Ranked variants of a nanobody against a DUF6950 domain-containing protein

The target is a DUF6950 domain-containing protein from Rhodobacterales.

Target sequence: MTRLPDWTPRLVRWLALAAPRPFVPGTHDCALFLAGAVEAMTGVDYAASYRGRYTTLRGGLRILRRDGFADHIALAAHHLPEISPAAARPGDGVVVETPDGPALGLHQGEAVWVLSPQRLALVPAERVIRAFGV

Starting nanobody, numbered sequentially along the chain: DVQLVESGGGLVQPGGSLRLSCAASGFTLSTYSVGWFRQAPGKEREFIGAILVHENLIWYAYSEKGRFTISRDNSKNTLYLQMNSLRPEDTAVYYCAAFDTPPSSGSVRDYWGQGTLVTVSS

All structures and binding effects described here come from computation, not from measurement.

Design 1 combines the binder changes W59V and T101I. In CDR2, W59 lies against target L11, V12, L15 and Q108 and hydrogen bonds to Q108, including its backbone, while T101 in CDR3 only grazes target A16 and L17. The design ranks lower than the starting nanobody, which remains the reference, the best design so far. No reliable complex is predicted. Loss of the broad indole surface is a plausible cause, but the changes are not separated.

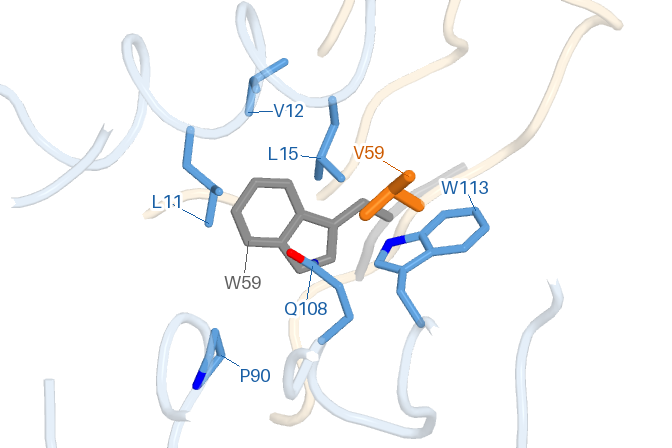
W59V beside target L11, V12, L15, P90, Q108 and W113, with the old side chain gray, the new one orange and target residues blue. Throughout, dashed lines are the polar contacts of just the one model drawn; the description keeps to bonds found in a majority of the models.

Design 2 makes D110Y in CDR3, where the aspartate forms a salt bridge with target R13. The change is predicted to diminish binding. The variant has no dependable placement on the target, perhaps because a neutral, bulky ring cannot replace the charge pairing.

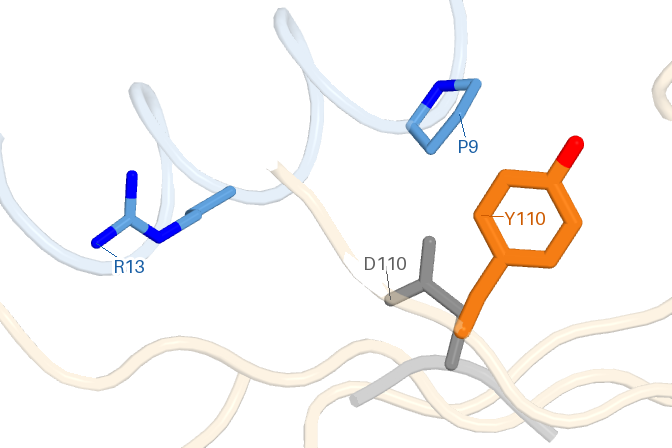
D110Y with target P9 and R13.

Design 3 pairs H54I with D110W. Binder H54 in CDR2 rests on target P20, and D110 pairs with target R13. This design scores below the reference, and its binding geometry is uncertain. Removing the acid may again be responsible, so the effect of H54I is unresolved.

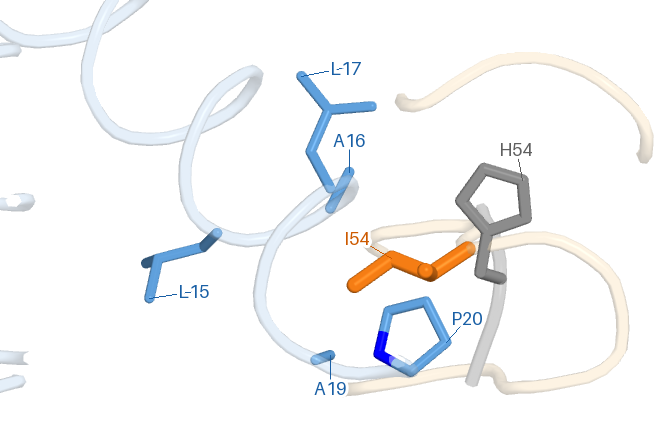
H54I, overlaid on the earlier design's pose, near target L15, A16, L17, A19 and P20.

Design 4 introduces L52F at a CDR2 leucine that contacts target L15. It ranks higher and becomes the reference. F52 keeps that contact and also reaches target V12, A16 and W113, suggesting that the larger ring better fills a hydrophobic patch between helix and strand. Elsewhere, binder W112 meets target P9, and binder Y62 leaves target P90.

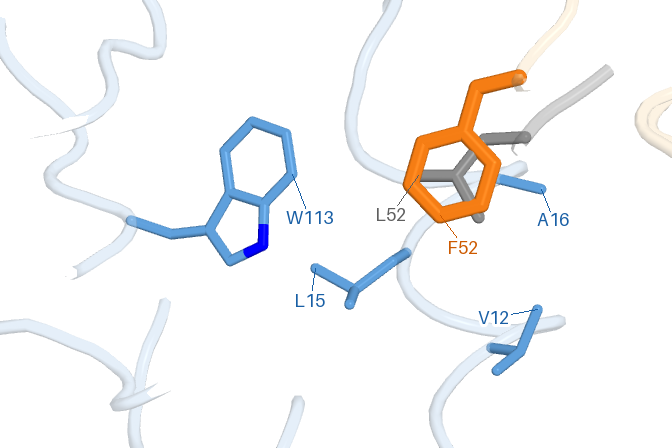
L52F among target V12, L15, A16 and W113.

Design 5 reverses a charge with E55R, at a CDR2 position with no persistent target contact. Its rank is essentially unchanged, and the change is not kept. R55 also makes no lasting contact, which may explain the tolerance. Binder E44 gains a hydrogen bond to target W7, while binder F52 loses target W113 and binder W59 loses its bond to the target Q108 backbone.

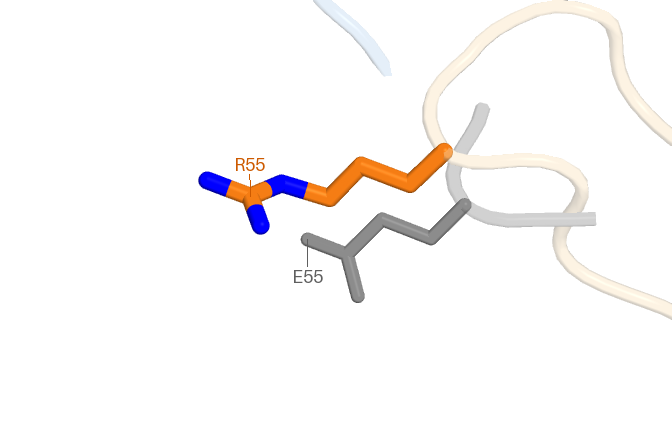
E55R, with no target residue near enough to draw.

Design 6 makes S33G in CDR1, where the serine lightly brushes target A16. The change is expected to hurt binding greatly, and no well-defined complex emerges. So slight a contact does not explain the loss, although glycine may loosen the local backbone.

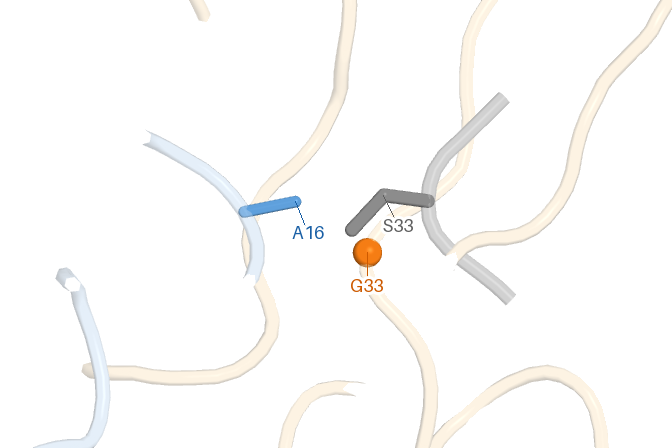
S33G next to target A16.

Design 7 combines E55R and W59Y. Binder E55 has no regular partner on the target, whereas W59 contacts target L11, V12, L15 and Q108. The pair is predicted to boost binding, and both changes enter the reference. Y59 hydrogen bonds to the target Q108 backbone and lies against Q108, W113 and L122, while R55 remains free. Binder E44 bonds to target W7, binder Y62 regains target P90, and binder F47 loses target T8. Since E55R alone is neutral, the tyrosine probably supplies the gain, perhaps by fitting better against the strand residues.

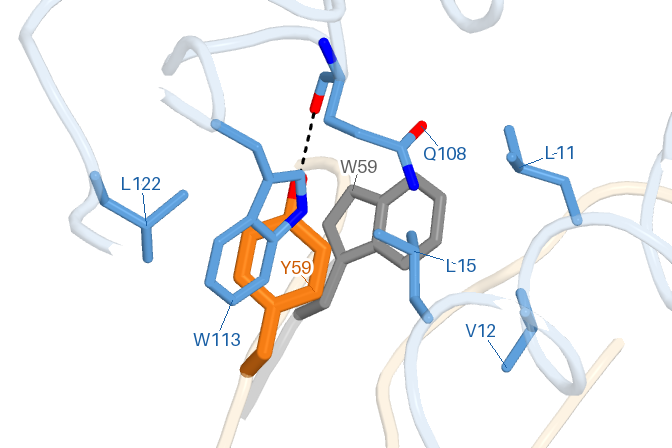
W59Y with target L11, V12, L15, Q108, W113 and L122.

Design 8 makes F52L, replacing a ring that now contacts target L15 and A16. It ranks far worse than the reference. The nanobody cannot be placed with confidence, and the result agrees with design 4 in suggesting that leucine covers too little of this helix face.

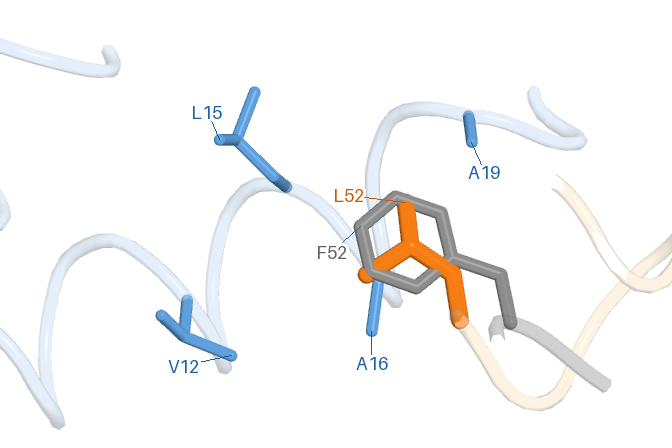
F52L with target V12, L15, A16 and A19.

Design 9 carries L57V, at a CDR2 leucine that leans on target W113. It scores far below the reference. V57 holds no stable contact, probably because it is too short to reach the indole. Binder R55 gains a hydrogen bond to the target A19 backbone, but binder Y62 and D110 lose their packing against target P90 and R13, respectively.

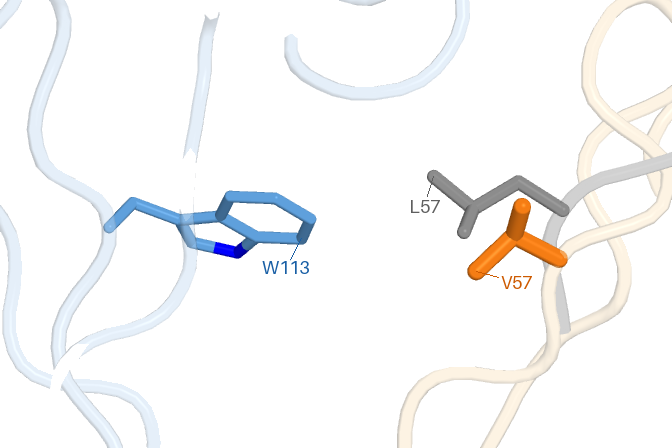
L57V beside target W113.

Design 10 makes Y59M, where the tyrosine contacts target Q108, W113 and L122 and bonds to the Q108 backbone. This is predicted to diminish binding sharply. M59 touches target L15, Q108 and W113 but lacks the hydrogen bond and the L122 contact. Binder F47 regains target T8, and binder Y62 loses target P90. A flexible hydrophobic chain seems a poor substitute for a flat ring with a polar group.

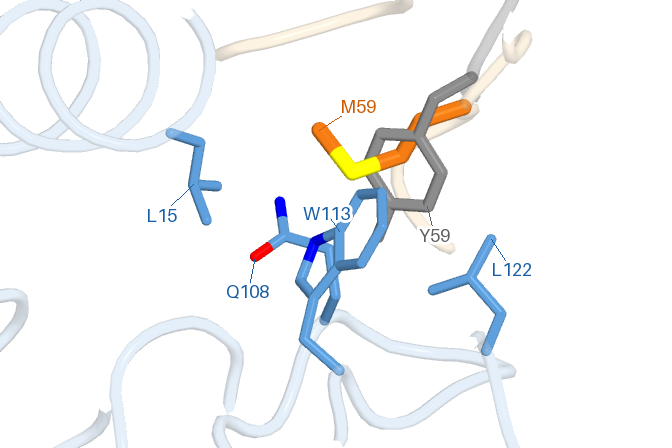
Y59M with target L15, Q108, W113 and L122.

Design 11 changes the same tyrosine, seated on target Q108, W113 and L122, through Y59R. It ranks much lower. R59 only skims target L122, although binder I58 and Y60 pick up target W113 and Q108, respectively. A charged side chain is probably ill suited to this largely nonpolar site.

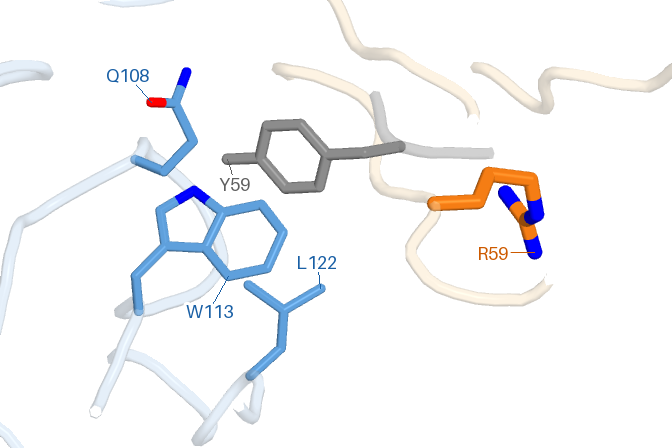
Y59R with target Q108, W113 and L122.

Design 12 introduces S33W at the serine in marginal contact with target A16. The variant ranks far worse and has no trustworthy predicted arrangement. Tryptophan may crowd the target helix or nearby binder residues. Taken with S33G, this suggests that the position needs a small side chain without glycine's flexibility.

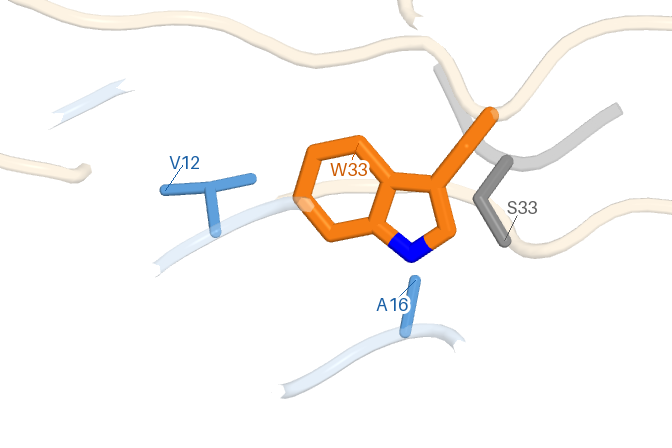
S33W near target V12 and A16.

Design 13 makes T101M, at a threonine that now sits against target A16 and L17. The change is expected to hurt binding severely. No reliable complex is available to show why, but a longer side chain may not fit against the helix, which would also be compatible with T101I in design 1.

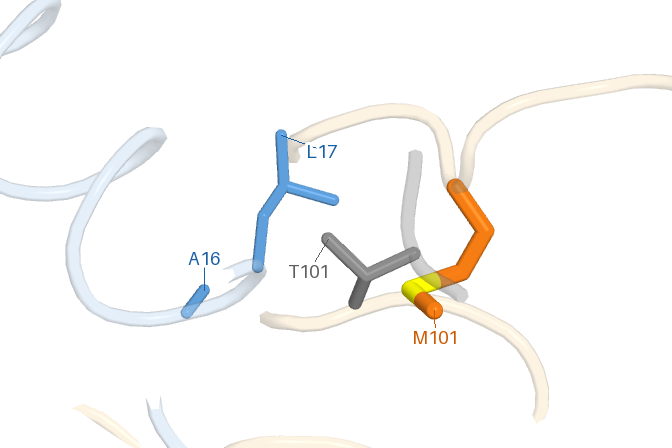
T101M beside target A16 and L17.

Design 14 combines F99Y and D110N in CDR3. F99 contacts target V12 and R13, and D110 both touches R13 and forms a salt bridge with it. The design scores far below the reference, with no settled binding mode. Asparagine removes the charge and tyrosine may bury a hydroxyl, so either change could be responsible.

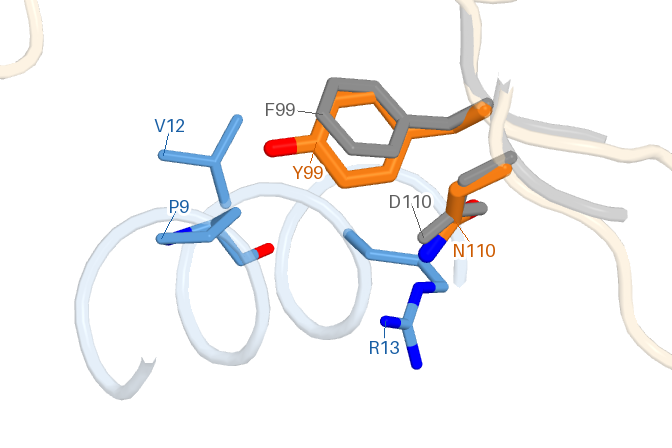
F99Y and D110N, overlaid on the earlier design's pose, with target P9, V12 and R13.

Design 15 pairs F99W with V108Q. Binder F99 lies on target V12 and R13, and binder V108 also rests on R13. The design ranks lower. Both new side chains keep these contacts, but binder R45 loses a backbone hydrogen bond to target T8, and binder Y59 loses its bond to the target Q108 backbone. The added bulk may shift the nanobody, though neither change is tested alone.

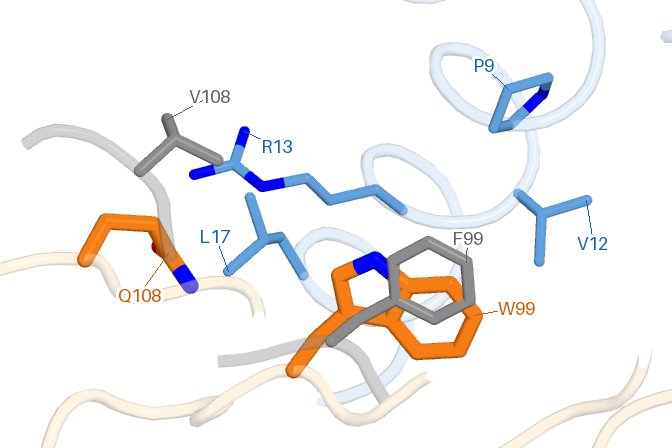
F99W and V108Q with target P9, V12, R13 and L17.

Design 16 makes P102R, at a CDR3 proline with no sustained target contact. It ranks better and becomes the reference. R102 does not engage the target steadily either. Binder E64 gains a backbone hydrogen bond to target E110, binder R55 approaches the like-charged target R119, and binder Y59 loses target L122 and its bond to the Q108 backbone. These mixed shifts do not explain the gain, although removing proline may let the loop settle differently.

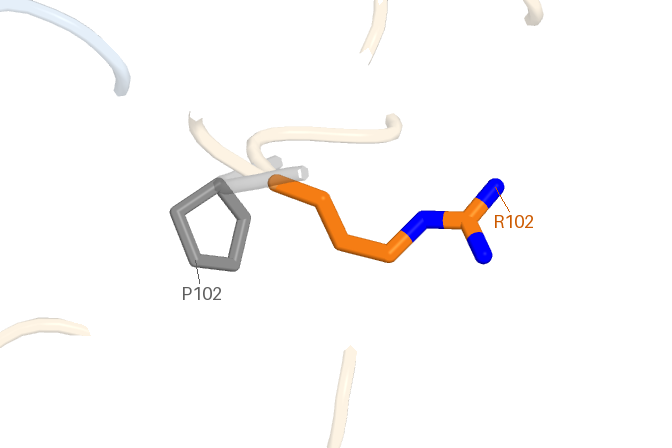
P102R, with no target residue within drawing range.

Design 17 combines Y59F and D110E. Binder Y59 now contacts target Q108 and W113, and D110 keeps its salt bridge with target R13. Together the changes are predicted to diminish binding greatly. F59 contacts target Q108, W113 and L122, but the new glutamate hardly meets R13. Binder S63 and E64 lose their backbone hydrogen bonds to target E110, and binder R55 moves away from target R119. The longer acid may misalign the salt bridge, although the missing tyrosine hydroxyl could also matter.

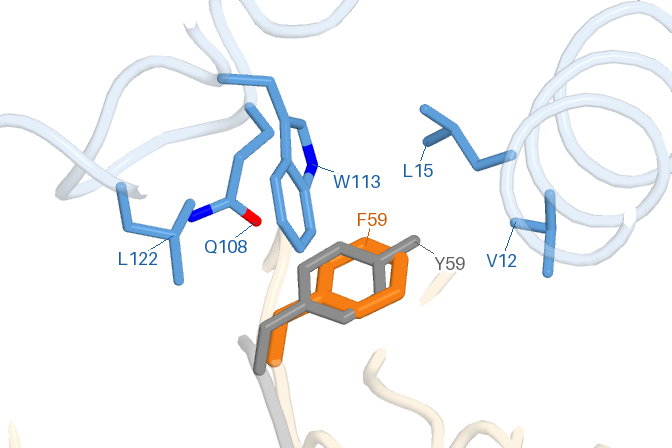
Y59F with target V12, L15, Q108, W113 and L122.

Design 16 is the best overall. It carries L52F, E55R, W59Y and P102R, ranks far higher than the starting nanobody, and has a confidently predicted interface.

Final sequence: DVQLVESGGGLVQPGGSLRLSCAASGFTLSTYSVGWFRQAPGKEREFIGAIFVHRNLIYYAYSEKGRFTISRDNSKNTLYLQMNSLRPEDTAVYYCAAFDTRPSSGSVRDYWGQGTLVTVSS

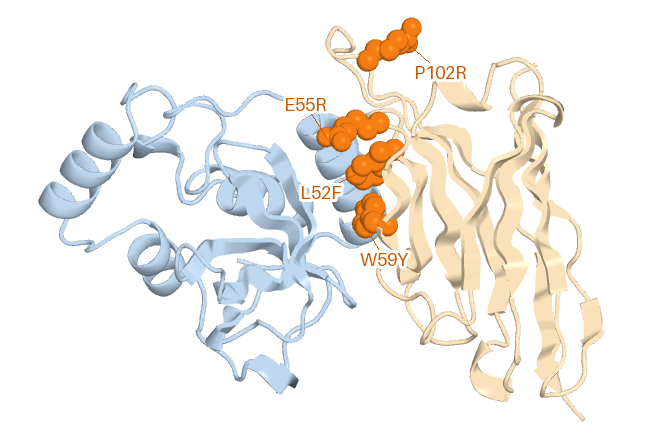
The whole final complex, with the target pale blue, the binder pale orange and side chains that differ from the start as orange spheres.

The predictions favor a binder that covers the target's helical face from T8 to A19 and the neighboring surface around Q108 and W113. In CDR2, this means phenylalanine at 52 over target L15 and A16, leucine at 57 to reach target W113, and tyrosine at 59 against target Q108 and W113. In CDR3, the favored arrangement has F99 on target P9, V12 and R13, a compact threonine at 101 beside target A16 and L17, and aspartate at 110 paired with target R13. Binder H54 and V108 add to the modelled interface, as do framework F37, F47 and W112 along the helix and hydrogen bonds from E44, S63 and E64, though their individual contributions are not isolated.

The predictions disfavor smaller side chains at binder 52 and 57, nonaromatic residues at 59, glycine or tryptophan at 33, and methionine at 101. Every design that replaces binder D110 also ranks lower, including one that keeps the charge. Arginine is accommodated at 55 and favored over proline at 102, both outside the closely packed part of the interface.